The starting design is a 75-residue helical minibinder directed at a NADAR domain-containing protein.

Target sequence: MHVVPKFEGDYFFLSNFYEAPIIFSSPILAPGEDGLKFMTGEHAFQAAKIHAMDPVDKQARMNYVVSVANAPTPSKAKYLGRSVKIDLDKWDSIKDECMREVVFQKFLQHPELRTQLRATGSAMLVEGNTWGDTYWGRADGKGYNKLGAILMEVRGWWHWQARRNQPEMGS

Starting design: MRLSEEEVYRRMSRSPRMRRAYRRLFPKLSDEEGARRFARILAKINAFVDLEENPELLERVVEMLEKRARLEGLD

A model of the two together, with the target as the first chain:
């Protein structure tokens, strides 16, 4: 089994820091029905923390999401996400699904990236990192690699779609 | 090529499968308003043709949007 041990170089497109704008439309968060555009998967993921903010303060929730959408870098978006006050138990209960939606939308909205994702074949995709993230990735050979697992799940879904749409031509 | 919002709206308005989708996503909107909203979403991400041609992809997208709406407290 081939392993992609971190998302850099030719594999940087797998990183949440890769610039692949994602448009998220929301019944509440889409002012004027235009939706919000997030430069990277990291921006979109940090914006999802709105679902764990105090629901009573709609203006604070809107201000947060707009500030994340306007963040000039994914590092700034991540910082904003660390700073926002959220219900941690609520966030823990939804964060995997939020990440799954972000990754799915990234590859739904960028067909050229689907081609690159399919080209990874059956390789093990690992978000290797040096900043100690052992939930989404792996640091020092340790971690759940939840982002890698989600990427491989989405890759599997698009492999199934590609096979379904192929003409019957024989091998 | 990329379909305009108006072209997506016209094609969506004639599609029973798309009608079931936007009624499900926007149950409090009229058919015209719901179709307009969904058409705008799909035109912006250039996904209408993909979803029109693939009912399972449409179902996946609708499920994700419904889940987001519940988290936002719209239902």
């Amino acid at each position: 089994m081939h392993v992609v041990p971190k998302f850099e170089g030719d594999y940087f497109f797998l990183s949440n820091f890769y610039e692949a704008p994602i448009i998220f439309s929301s019944p509440i968060l889409a002012p004027g029905e235009d939706g919000l555009k997030f430069m990277t998967g990291e921006h979109a993921f940090q914006a999802a923390k709105i679902h764990a903010m105090d629901p009573v303060d709609k203006q604070a929730r809107m201000n947060y999401v707009v500030s994340v959408a306007n963040a000039p870098t994914p590092s700034k978006a991540k910082y904003l996400g660390r700073s926002v006050k959220i219900d941690l138990d609520k966030w823990d209960s939804i964060k995997d699904e939020c990440m799954r939606e972000v990754v799915f939308q990234k590859f739904l909205q960028h067909p050229e990236l689907r081609t690159q994702l399919r080209a990874t074949g059956s390789a093990m995709l690992v978000e290797g990192n040096t900043w100690g993230d052992t939930y989404w990735g792996r640091a020092d050979g340790k971690g759940y690699n939840k982002l890698g697992a989600i990427l491989m799940e989405v890759r599997g879904w698009w492999h199934w779609q590609a096979r379904r749409n192929q003409p019957e031509m024989g091998s | 090529m990329r379909l305009s919002e108006e072209e997506v709206y016209r094609r969506m308005s004639r599609s029973p499968r798309m009608r079931r989708a936007y009624r499900r996503l926007f149950p409090k909107l009229s058919d015209e308003e719901g179709a307009r909203r969904f058409a705008r979403i799909l035109a912006k991400i250039n996904a209408f043709v993909d979803l029109e041609e693939n009912p399972e992809l449409l179902e996946r997208v609708v499920e994700m949007l419904e889940k987001r709406a519940r988290l936002e407290g719209l239902d």

The binder's fifth helix lies along the target's E97, E101 and F104, running from target W157 and W158 at one end to H51 and the S25–I28 loop at the other. Its third helix meets target I23 and D34, and its fourth reaches target R114. All structures and binding effects here come from computation, not experiment.

## Mutant 1

What does K44→Y do in the binder's third helix?

Result: Predicted affinity is much lower. K44 rests against target I23 and forms a salt bridge with D34. Tyrosine cannot supply that positive charge, and the mutant has no reliable modelled placement.

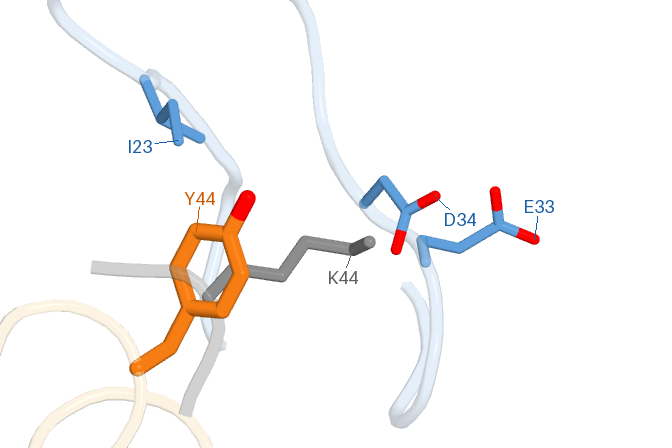
K44→Y beside target I23, E33 and D34, with the old side chain gray, the new one orange and target residues blue. These views use one predicted model apiece and draw its polar contacts as dashes; the text goes by what most predictions agree on, which may be fewer bonds.

## Mutant 2

How does M64→H fare in the fifth helix?

Result: The edit is computed to be unfavorable. Methionine lies against target E101 and F104. A rigid ring may fit there less well than a flexible chain, though histidine's position is uncertain.

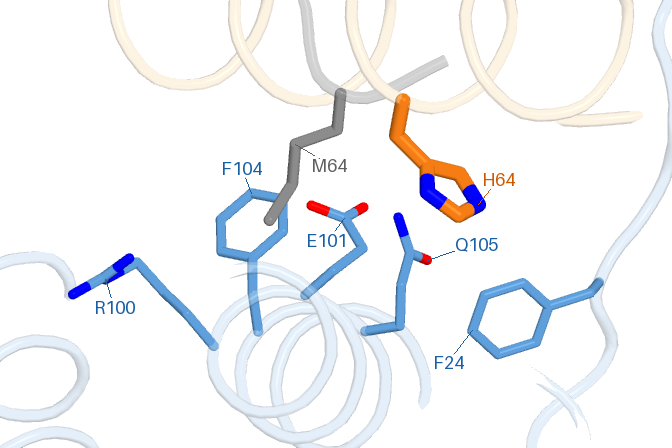
M64→H with target E101, F104 and Q105.

## Mutant 3

What follows from L71→V, late in that helix?

Result: This is a far poorer predicted binder, with no dependable pose. Leucine touches target H51. Valine is shorter and less suited to helices, either of which could matter.

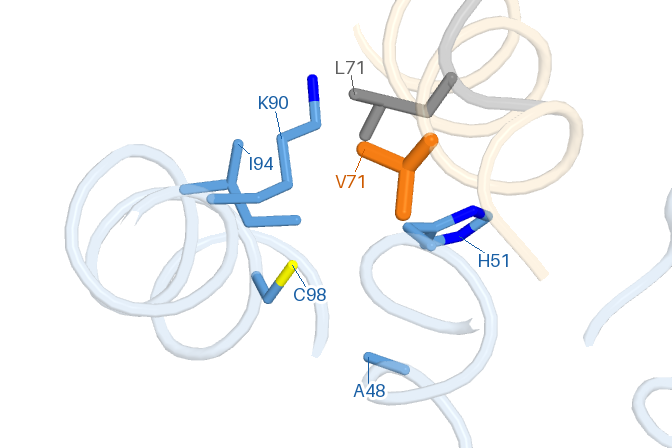
L71→V, overlaid on the earlier pose, with target H51, K90 and I94.

## Mutant 4

How does R68→Y affect the design?

Result: It is predicted to diminish binding. Arginine contacts target F24, hydrogen-bonds to the S25 backbone and pairs with E101. Tyrosine gives up the charge, a plausible cause, but its own contacts are unresolved.

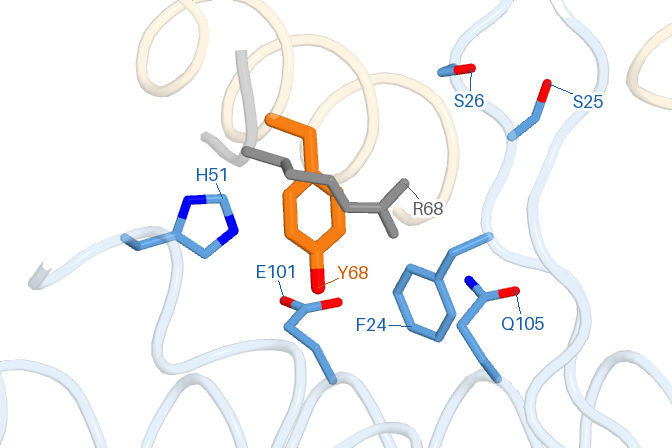
R68→Y with target F24, S25 and E101.

## Mutant 5

What happens with K44→L?

Result: Predicted affinity is lower, and the placement is doubtful. Leucine could suit target I23 but, like tyrosine, cannot form the salt bridge to D34. Both outcomes suggest that the charge helps the starting design.

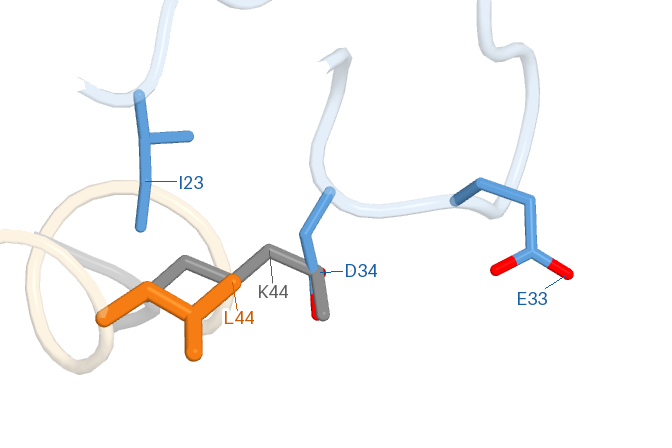
K44→L with target I23, E33 and D34.

## Mutant 6

What is the joint effect of L57→Y/R60→P/K67→V?

Result: The combination is computed to be strongly unfavorable and yields no trustworthy pose. L57 nestles among target F104, L108, W157 and W158, R60 touches F104, and K67 pairs with E97. Tyrosine may crowd its site, proline may disrupt the helix and valine removes a charge, but these effects cannot be separated.

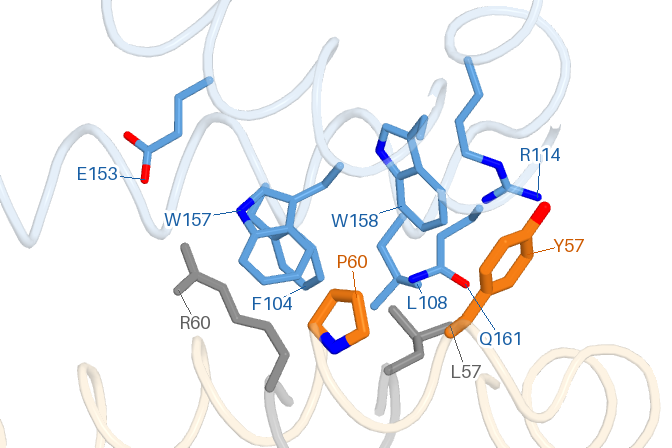
L57→Y and R60→P with target F104, L108, W157 and W158.

## Mutant 7

How does K67→R compare with the starting design?

Result: Predicted affinity is higher. Arginine still lies against target E97 but trades lysine's salt bridge for a hydrogen bond to the backbone of target I94, probably helped by its longer reach. Binder K44 stops packing against target D34. This mutant becomes the working design.

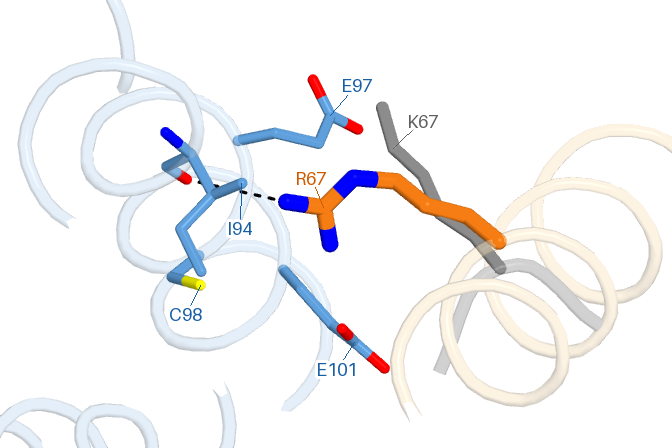
K67→R with target I94, E97 and E101.

## Mutant 8

What comes of R40→H/D50→E/E72→F, spread over three helices?

Result: The mutant is a poorer predicted binder. H40 exchanges a salt bridge to target D34 for a hydrogen bond to the E33 backbone. E50 keeps the pairing with target R114, while F72 retains target H51 but loses I28. The binder also shifts, breaking R67's bond to target I94, so no single edit can be blamed.

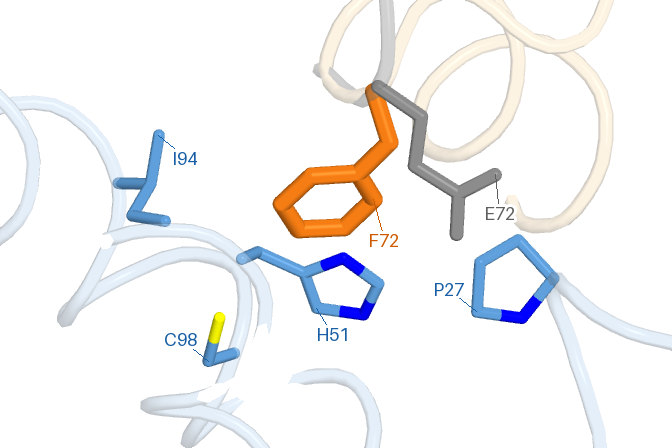
E72→F, with the old binder overlaid on the new pose, beside target P27 and H51.

## Mutant 9

What does R68→A do?

Result: Predicted affinity falls sharply, and the binder cannot be placed with confidence. Alanine is presumably too short to replace arginine's contacts with target F24, S25 and E101.

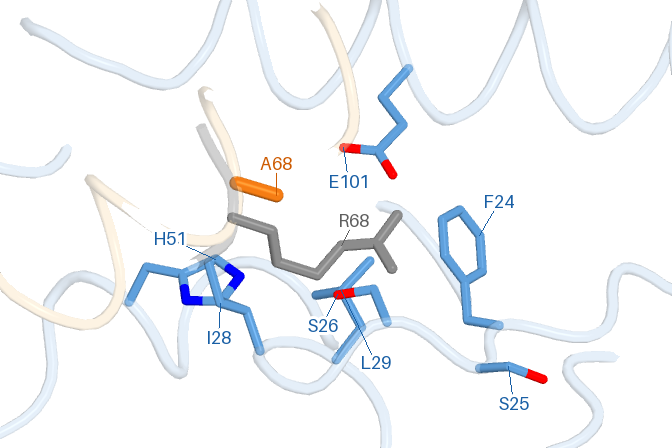
R68→A with target F24, S25 and E101.

## Mutant 10

How does M64→Q fare?

Result: The edit is predicted to boost binding. Glutamine preserves methionine's contacts with target E101 and F104 and adds a hydrogen bond to Q105. Unlike histidine, it offers a polar tip on a flexible chain, which may explain the difference. Q64 joins R67 in the working design.

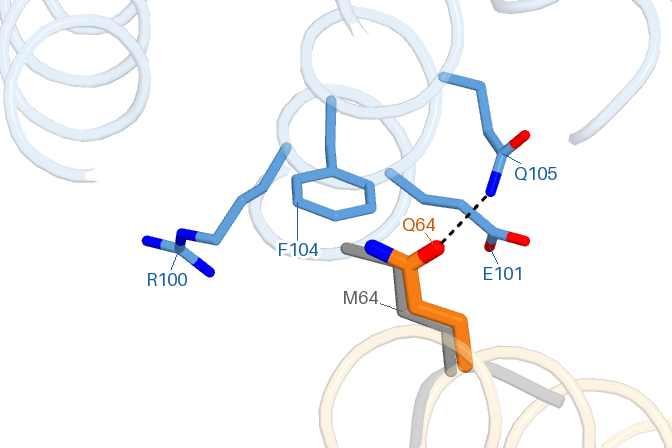
M64→Q with target E101, F104 and Q105.

## Mutant 11

What follows from L57→A/Q64→E/R68→K?

Result: Together they are computed to be highly unfavorable, leaving the pose uncertain. Alanine removes most of the side chain touching target F104, W157 and W158. Glutamate would bring a like charge near target E101, and lysine shortens that residue's salt-bridge partner. Any of these could contribute.

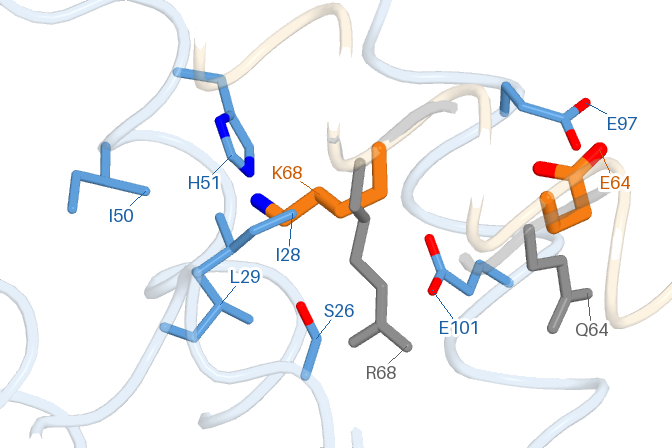
R68→K and Q64→E, overlaid on the earlier pose, with target S26, E97 and E101.

## Mutant 12

How does A47→L/R67→L/E72→R compare with the working design?

Result: It is a much poorer predicted binder and has no convincing placement. Binder A47 touches target L108, where leucine might not fit. L67 cannot reproduce arginine's polar bonds to target I94 and E101, and R72 reverses the charge beside target I28. Their individual effects are unknown.

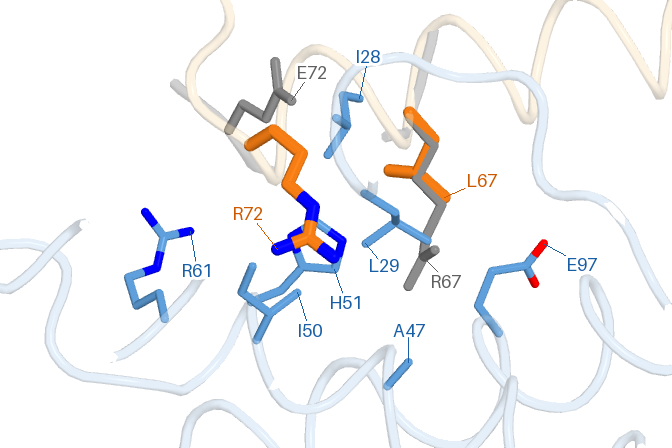
E72→R and R67→L, overlaid on the earlier pose, with target I28, H51 and E97.

## Mutant 13

What is the effect of N54→D/L65→F/A69→Q?

Result: The set is computed to be favorable. In a binder loop, N54 only rests against target Q161, whereas D54 hydrogen-bonds to Q161 and N165 and forms a salt bridge with R164. Position 65 goes from grazing target S26 to lying against S25, and position 69 stays peripheral, brushing P27 instead of I28.

Elsewhere, binder E56 and L74 gain contacts with target R164 and P27, while binder V61 loses target F104. The aspartate's bonds are an appealing explanation, but no edit is tested alone. All three enter the working design.

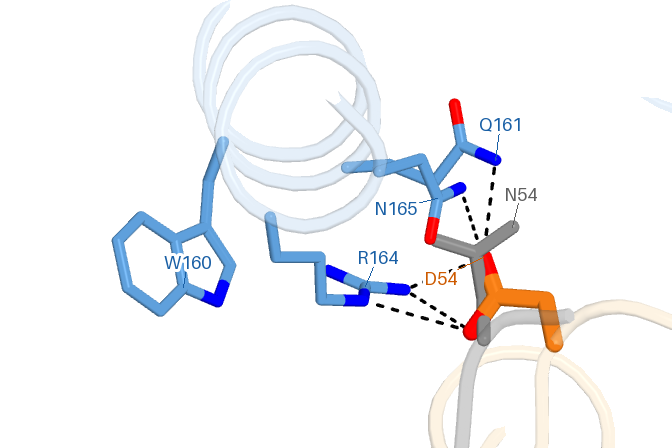
N54→D with target Q161, R164 and N165.

## Mutant 14

What happens with R67→M?

Result: Predicted affinity is lower. Methionine still touches target E97 but loses the hydrogen bond to I94 and the salt bridge to E101. Binder L71 gains contact with target I94, apparently too little to replace those polar bonds.

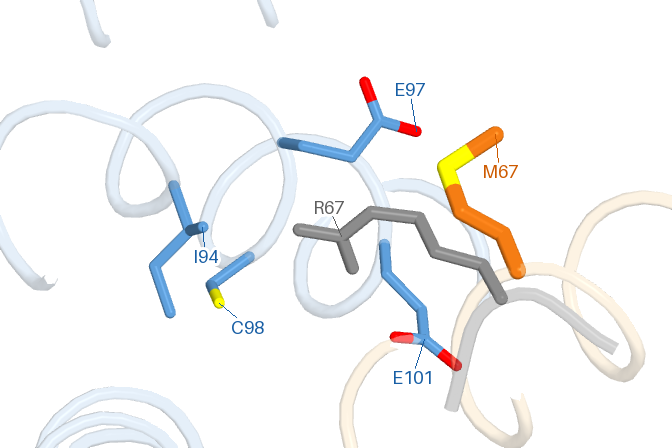
R67→M with target I94, E97 and E101.

## Mutant 15

How does R68→K fare alone?

Result: It is predicted to diminish binding greatly. Lysine keeps target F24 but loses E101. Binder R67 switches its salt bridge from target E101 to E97, and binder D54 loses its bond to target N165. New contacts from binder R60 to target E153 and binder V61 to target F104 do not compensate. Given the tyrosine and alanine results, this site seems to need arginine's reach and shape as well as its charge.

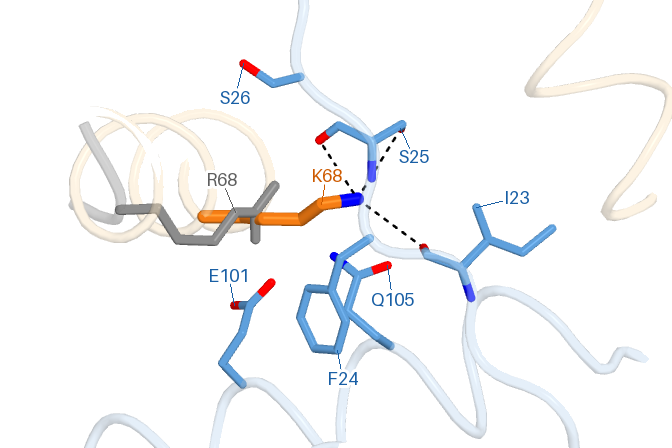
R68→K with target F24, S25 and E101.

## Mutant 16

What does E72→H do?

Result: Predicted affinity is far lower. Glutamate hydrogen-bonds to target S26 and the I28 backbone and touches P27, I28 and H51. Histidine keeps only the packing against P27 and I28, and binder D54 loses its bond to target Q161. The missing hydrogen bonds are a likely cause.

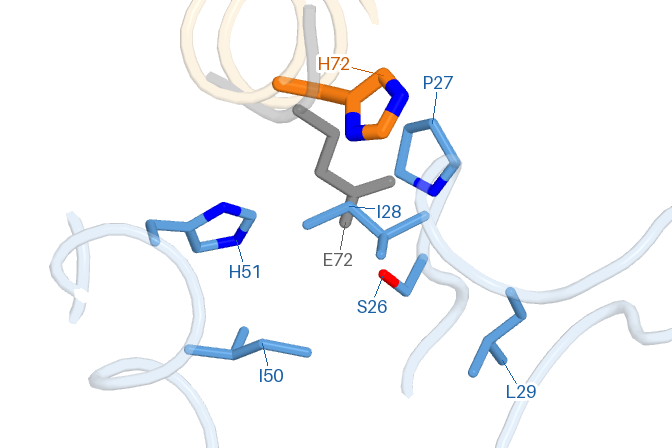
E72→H with target S26, P27, I28 and H51.

## The final design

The best design is mutant 13, carrying N54→D/M64→Q/L65→F/K67→R/A69→Q. It is a far better predicted binder than the start, and its interface is modelled with confidence.

Final sequence: MRLSEEEVYRRMSRSPRMRRAYRRLFPKLSDEEGARRFARILAKINAFVDLEEDPELLERVVEQFERRQRLEGLD

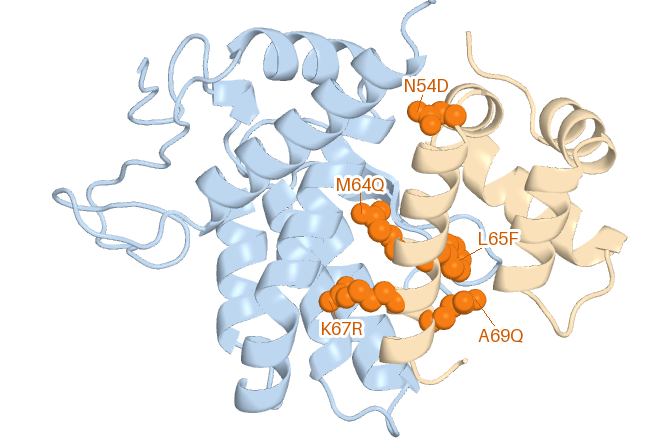
The final complex, with the target pale blue, the binder pale orange and side chains that differ from the start as orange spheres.

## What this target wants

The predictions favor an interface carried mainly by the binder's fifth helix. They favor arginines at 67 and 68 around target E101, glutamine at 64 reaching target Q105, leucine at 71 against target H51, and glutamate at 72 bonding to the target's S26–I28 loop.

Evidence from combined edits is less direct, but supports leucine at 57 in the target's aromatic patch, aspartate at 54 near target R164 and phenylalanine at 65 beside target S25. Lysine at 44 beats tyrosine and leucine in the starting design, although it has no clear contact in the final one.

The predictions argue against replacing R68, even with lysine, and against histidine at 64 or 72, methionine at 67 and valine at 71. At the polar sites, they favor side chains that both pack against the target and reach a hydrogen-bonding or oppositely charged partner.